The target is the phosphate-specific transport system accessory protein PhoU, from Pseudomonadota.

Its sequence is: MNQADKPRVHISAQFNTELEGVRNDLMTMGGLVESQIEHAIEAALDGDSLRAEMAIELDVEVNDLERSIDEQCTRILVLRQPAAGDLRLVLATIKVTNDLERIGDEAVKIGRQAIELAEGGALESASARVRDLAGAVNSILKDSLDSFARLEVSDAATIILRDDDIDEAYTAAKKWLTGEIQAHPETLEASLAYLGILKSLERVGDHAANIAEQVIFLTRGVDVRHLDTLAVRDLVS

The starting nanobody, numbered sequentially rather than by an antibody scheme, is: QLQLVESGGGLVQAGGSMRLSCAASRNIANLVMGWHRQAPGKQRELVAKILGTATRYADSVKGRFTISRDNTKNTVYLQMNSLKVEDTAVYYCAALDYRLGSDYWGQGTQVTVSS

Predicted complex (target, then binder):
Amino acid sequence: MNQADKPRVHISAQFNTELEGVRNDLMTMGGLVESQIEHAIEAALDGDSLRAEMAIELDVEVNDLERSIDEQCTRILVLRQPAAGDLRLVLATIKVTNDLERIGDEAVKIGRQAIELAEGGALESASARVRDLAGAVNSILKDSLDSFARLEVSDAATIILRDDDIDEAYTAAKKWLTGEIQAHPETLEASLAYLGILKSLERVGDHAANIAEQVIFLTRGVDVRHLDTLAVRDLVS
Amino acid sequence: QLQLVESGGGLVQAGGSMRLSCAASRNIANLVMGWHRQAPGKQRELVAKILGTATRYADSVKGRFTISRDNTKNTVYLQMNSLKVEDTAVYYCAALDYRLGSDYWGQGTQVTVSS
């Protein structure tokens, strides 16, 4: 028997503490990004350039958390040699962190479009469509982060289906806005800003769905060795 | 409202160490906490900030200063080592509530580094 694994017992205890720290930082990053999106959308709807600037400035904090989480995860992979389930958790965390950073980038884009709208004027019908899509996207993002925190597979599957509804809503809003530009060319500049906001919201939805996919991957991956056994049994039956 | 109270400042000789504390009147878990300083005749500048375990430092203090937090005590610390005369300033605790977009500031504590 290899007694040289006694250092792994000490490392494993410290490893569990490190995993909880990374998980807590990921949830903090999620809350920060949710706030960033909320500021950006409210800026677009209210014409509030100061809220837009807050959303843009918060991206520094998002990037700092991403960098810290990436460094912690890399250190864990290099130094701790995690077991299969814990390895999947670290890999999923890296992917979710990347999706959150992407959502932060989209929030910055929305903030910049909101500043343009504050200067050039708003279109109420376009604002209403942004409001509706943003509501659905905020809900799916919140639910995807909650699903990851709780490792709830049924919630994750529902989120992926809801992203299809967001894609349809975006397609409908884009079609309506294209028609608005054709009918009222004087609204071109404002309409292009709204189109940019709608596209960024659709991308946020995509990233939320990616987070939900990681919940499914994490849960299924835990049973990979057991699945091979079940696949053999299915062939016999 | 959030109130921030700094403590731990004073006089120290160059090369010495000092630890500042900032007590918050409520939970700091969802706040970007930081330390800023203002030397006589100069603009206030960021020294260090922390959110979760993520930290950022001004280049002038990297390797010498360490920011930390204790959420159970609603307290943020600044450990200052290898102090230089140039570190002489009023040090302010600051918090950003990123949900509200609101900044909060302490009254400041004087740090004087003598040669």

Every structure and binding effect here is predicted by computation, not measured at the bench.

We begin with R56G, in the binder's CDR2. Owing to this substitution, the complex is predicted to weaken greatly. R56 forms a salt bridge with the target's D64, although it also lies near the like-charged target residue R67. Glycine leaves no side chain to pair with D64, and the variant cannot be placed reliably on PhoU. The starting design remains our reference, the best so far.

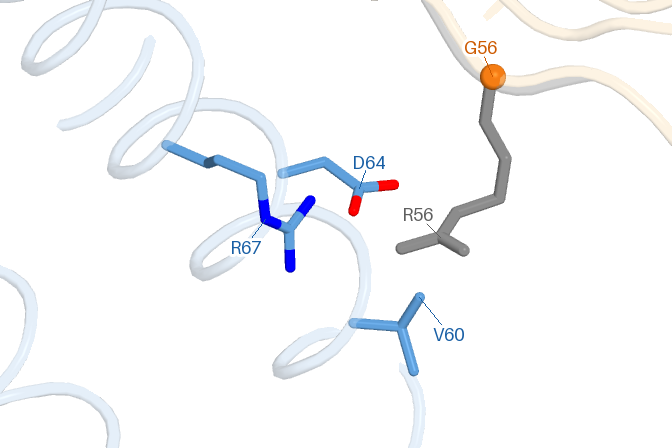
R56G is laid onto the earlier pose beside target V60, D64 and R67, with the old side chain gray, the new one orange and target residues blue. Dashes in these pictures mark polar contacts in a single prediction; some don't hold up in repeat predictions, and the text doesn't count them.

After Y98T, in CDR3, the binder likely binds far more loosely. The tyrosine rests against target G31, L32, S35 and L58, while its backbone hydrogen-bonds to target H39. With threonine, no dependable binding mode emerges, perhaps because it is too small to cover that patch. We keep the reference.

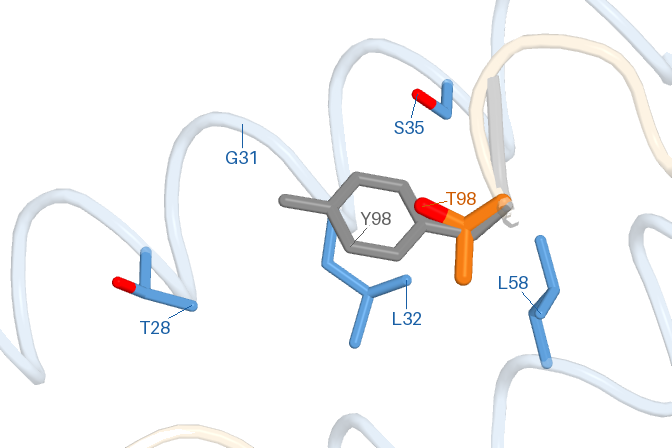
Y98T is shown with target T28, G31, L32, S35 and L58.

What happens to predicted binding with T53S, in CDR2, is that it goes up. Threonine packs against target D25, hydrogen-bonds to it through both backbone and side chain, and also bonds to target Q72. Serine retains only the bonds to D25, so the contacts do not explain the gain. This design becomes the reference.

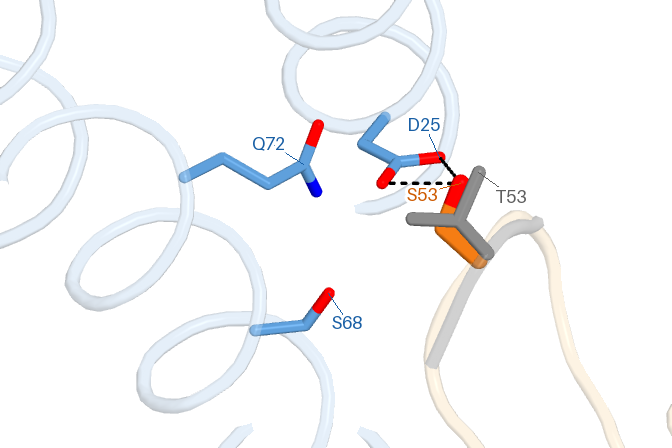
T53S is shown with target D25, S68 and Q72.

Owing to Y98M/R99S, in CDR3, the modelled complex weakens sharply. In the reference, Y98 lies against target L32, S35 and L58, whereas R99 only grazes target S35 and H39. The variant has no trustworthy placement. Losing the ring is a plausible cause, but we cannot separate the substitutions, and neither is kept.

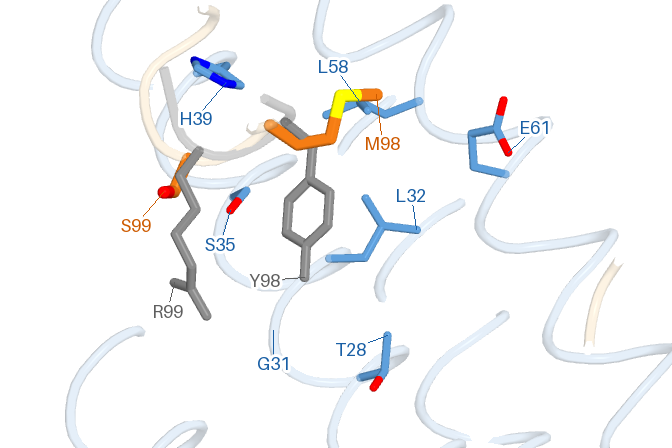
Y98M/R99S appears among target residues including L32, S35, H39 and L58.

After G101Y, also in CDR3, the binder is expected to hold on much more loosely. The glycine just brushes target H39 and M54, and with tyrosine no convincing complex is found. There may be no room for a ring, or the loop may need glycine's backbone freedom. The reference stands.

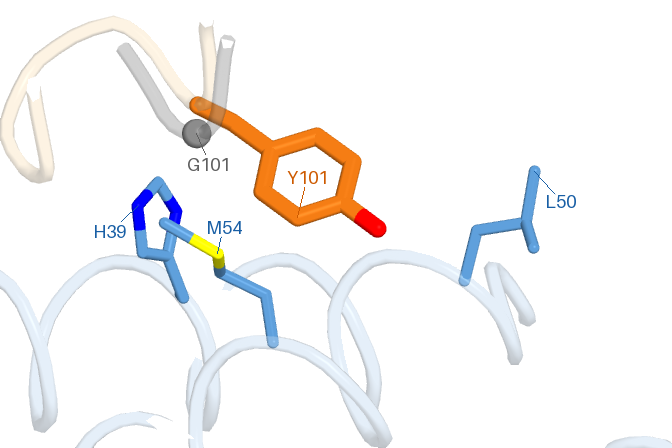
G101Y is shown near target H39, L50 and M54.

With S53G/L100A, what happens to computed binding is that it stays about where it was. In CDR2, glycine gives up the side-chain hydrogen bond to target D25, but its backbone bonds to both D25 and target S68. In CDR3, L100 skims target H39 and R51, and alanine skims only H39. The changes may be minor or may offset each other, and we carry neither forward.

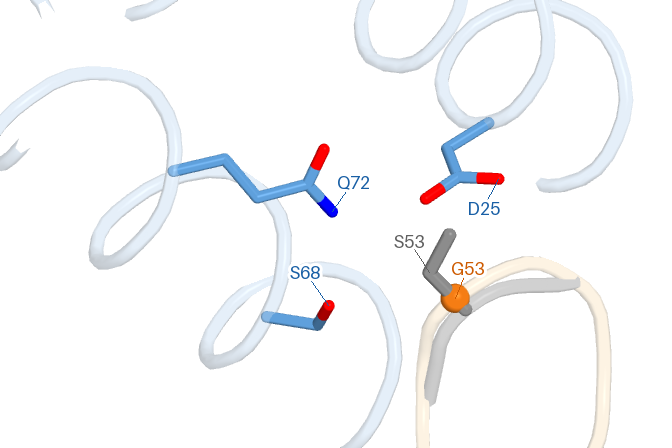
S53G is shown with target D25, S68 and Q72.

Owing to S53Y/Y98F, the predicted complex strengthens. Y53 keeps the backbone bond to target D25 and trades serine's side-chain bond for packing against D25 and target Q72. F98 loses contact with target S35 but still covers target L32 and L58, with its backbone bond to H39 intact. Broader packing at binder position 53 could be helping, though this design alone cannot tell us. Both substitutions enter the reference.

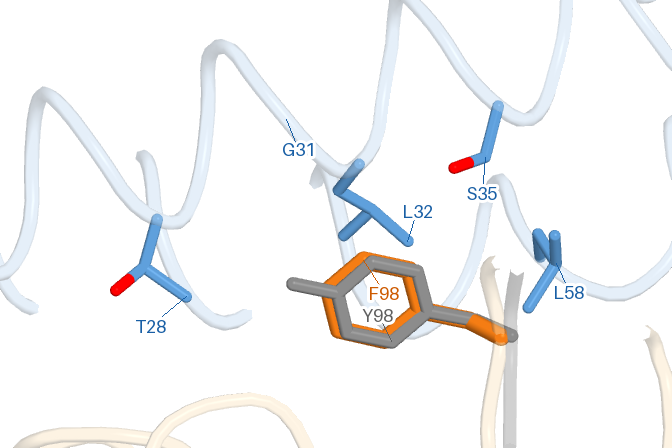
Y98F appears beside target T28, G31, L32, S35 and L58.

After L51H/F98L, the binder likely binds far more weakly. In CDR2, L51 nestles against target T28 and L65, and in CDR3, F98 sits on target L32 and L58. Histidine brings polarity to a largely nonpolar contact, and leucine removes a flat aromatic face. Either might explain why the variant finds no clear position on the target. The reference is unchanged.

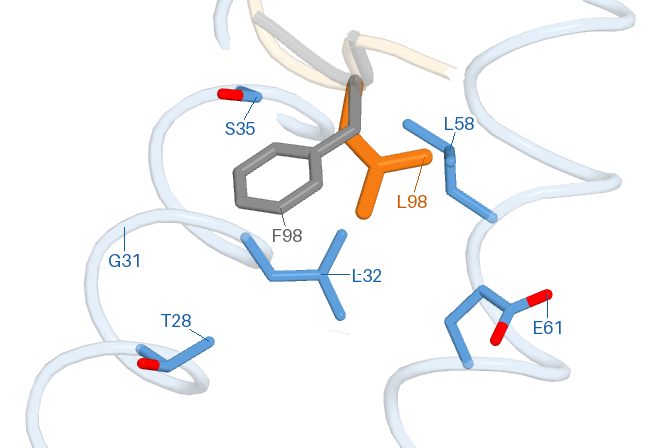
F98L is overlaid on the earlier pose, among target residues including L32, S35 and L58.

What happens to modelled binding with K49V, in CDR2, is that it drops steeply. The lysine lies along target E61 and forms a salt bridge with it. Valine has neither the reach nor the charge, which probably accounts for the loss, although its own contacts are too uncertain to read. We retain K49.

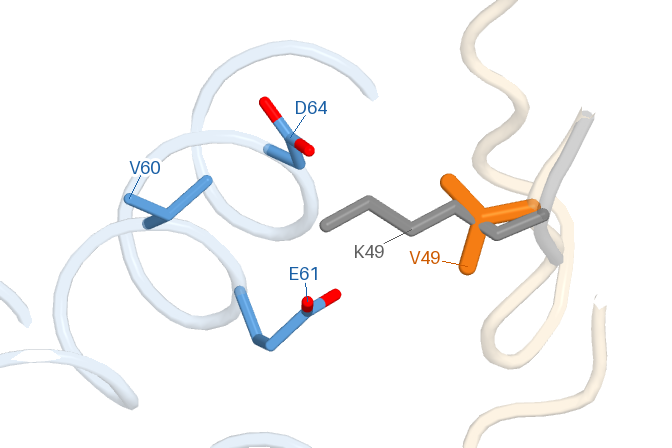
K49V is overlaid on the earlier pose beside target V60, E61 and D64.

Owing to Y53I, the complex is expected to weaken. Isoleucine preserves the backbone bond to target D25 and the packing against D25 and Q72, and even adds target S68, so lost contacts are not the explanation. Like the threonine we started with, it branches close to the backbone, a shape that may suit this spot less well. Y53 stays in the reference.

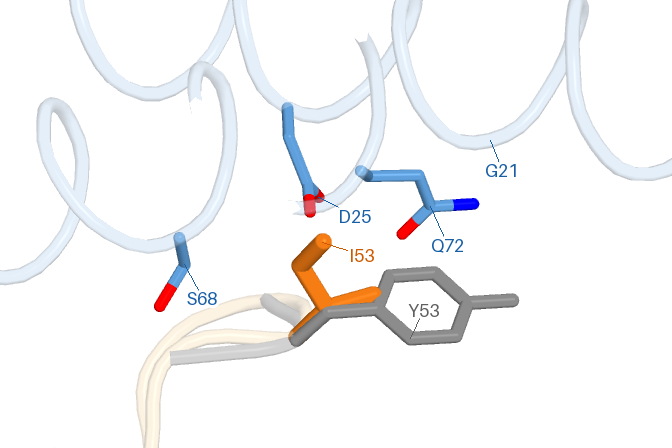
Y53I is shown with target G21, D25, S68 and Q72.

After D103Y, in CDR3, the binder is predicted to bind tighter. The aspartate has no lasting contact with PhoU, whereas tyrosine settles against target M54. Aromatic rings pair well with methionine, and removing a negative charge near target E57 may help too. This is our new reference.

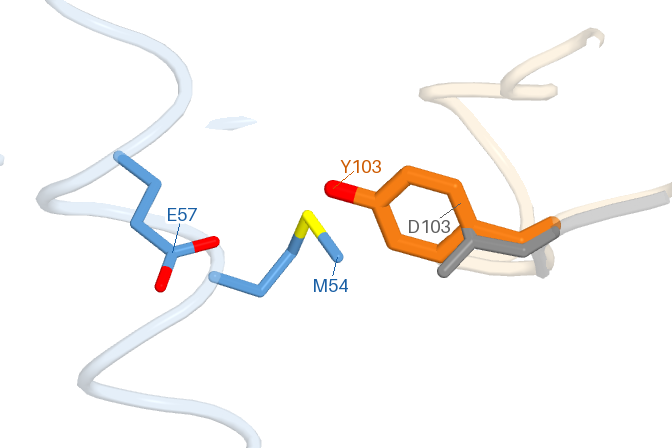
D103Y appears beside target M54 and E57.

With F98Y, which restores the starting residue, what happens to predicted binding is that it essentially stays put. Both rings cover target L32 and L58, and both backbones bond to target H39. The hydroxyl seems dispensable, which suggests that the earlier gain from S53Y/Y98F comes mainly from position 53. The reference keeps F98.

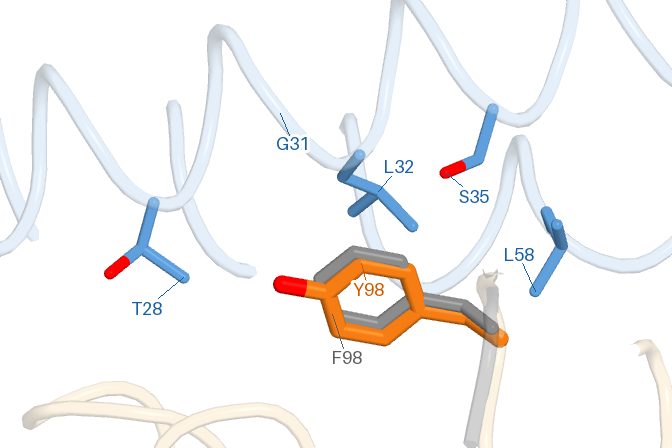
F98Y is shown with target T28, G31, L32, S35 and L58.

Owing to Y53H/S102I, the computed complex strengthens. H53 holds on to the backbone bond to target D25 and the packing against D25 and Q72, while adding contact with target G21 and a side-chain hydrogen bond to D25. In CDR3, neither serine nor isoleucine at 102 engages the target consistently. The contacts point toward histidine, which combines a ring with serine's bonding role, but an indirect effect of I102 remains possible. We carry both forward.

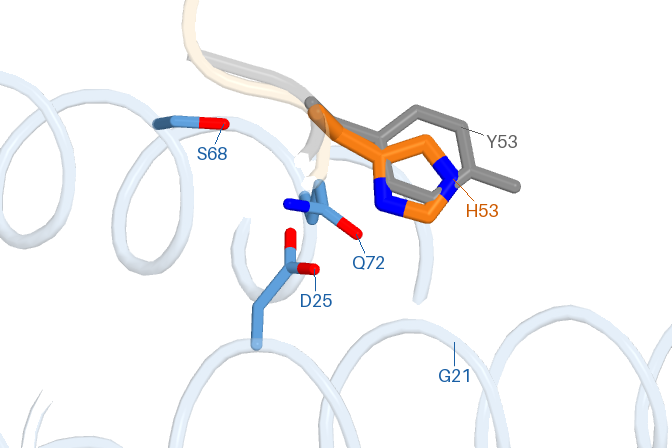
Y53H appears with target G21, D25, S68 and Q72.

After L51K/Y103K, the binder likely binds much more loosely. L51 still sits against target T28 and L65, while Y103, in the current reference, hydrogen-bonds to target E57. With the lysines, the binder's placement becomes uncertain. Burying a charge beside L65 could be costly, as could losing the tyrosine, and we adopt neither substitution.

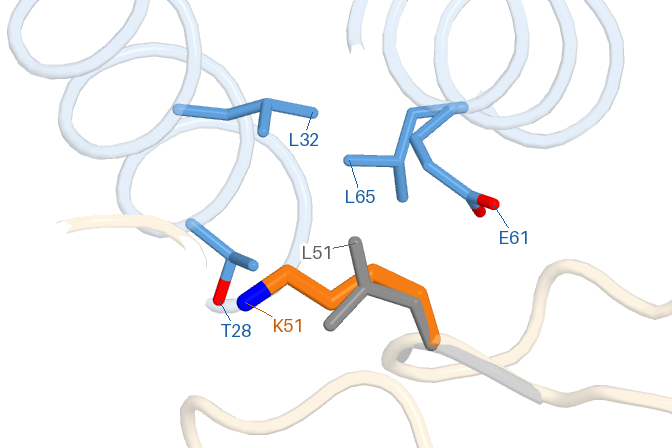
L51K is laid onto the earlier pose near target T28, L32, E61 and L65.

What happens to expected binding with K49S/L96G is that it falls a long way. K49 pairs with target E61, and L96, in CDR3, leans on target M54, but neither smaller replacement keeps a stable contact. Elsewhere, the binder's Y103 loses its bond to target E57. The binder's R56 moves away from target R67, forms a salt bridge with E61 and packs against target V60 and D64, apparently without making up the loss. The reference holds.

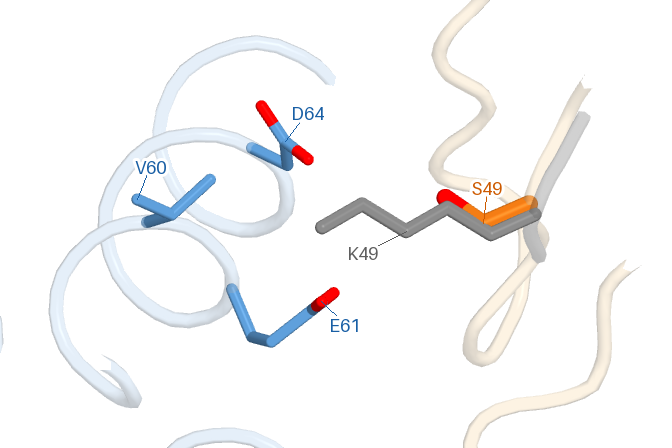
K49S is shown with target V60, E61 and D64.

Owing to L51I/R56L, both in CDR2, the complex is predicted to weaken. I51 maintains contact with target T28 and L65 and reaches target L32, and the binder's F98 picks up target G31. L56, however, only brushes target D64, where arginine makes a salt bridge. That missing charge pair is the likelier cause, though I51 is never tested alone. Neither substitution is kept.

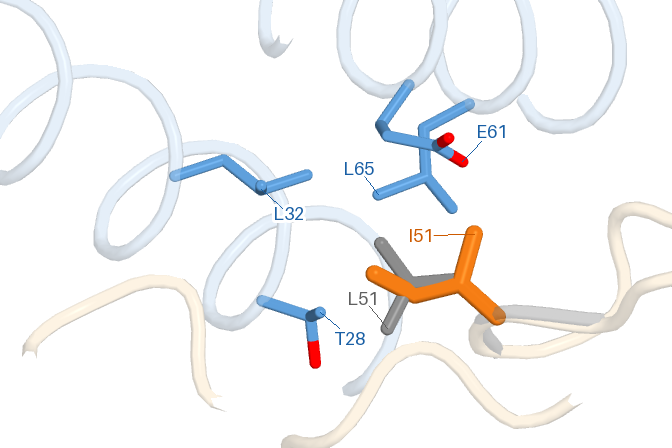
L51I appears beside target T28, L32, E61 and L65.

The best design overall is therefore the reference carrying T53H/Y98F/S102I/D103Y. It is predicted to bind far better than the start, and its interface is modelled with confidence.

Its sequence is: QLQLVESGGGLVQAGGSMRLSCAASRNIANLVMGWHRQAPGKQRELVAKILGHATRYADSVKGRFTISRDNTKNTVYLQMNSLKVEDTAVYYCAALDFRLGIYYWGQGTQVTVSS

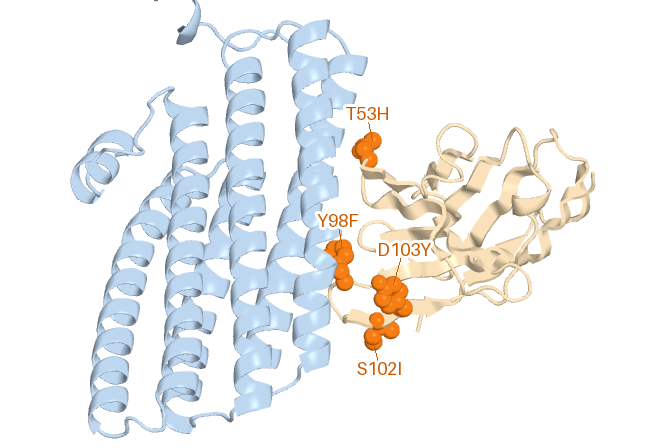
The whole final complex shows the target in pale blue and the binder in pale orange, with side chains that differ from the start as orange spheres.

So what does this helical face of PhoU want from a binder? The predictions favor long, positively charged side chains at binder positions 49 and 56, with lysine meeting target E61 and arginine meeting target D64. Around them they favor nonpolar packing, with the binder's L51 against target T28 and L65 and its L96 against target M54, although those leucines are only ever changed alongside other residues. The binder's V32 and A54 also pack at the interface but go untested.

At binder position 98, the predictions favor an aromatic ring over target L32 and L58, either phenylalanine or tyrosine. At 53, the best design has histidine, which both packs and hydrogen-bonds at target D25. At 103, tyrosine is preferred to aspartate and can reach target M54 or E57.

They argue against removing either positive charge, giving up the ring at 98, putting threonine or isoleucine at 53, or replacing the binder's G101 with something as bulky as tyrosine. More tentatively, since the evidence comes from paired substitutions, they also disfavor polar or charged side chains at binder position 51.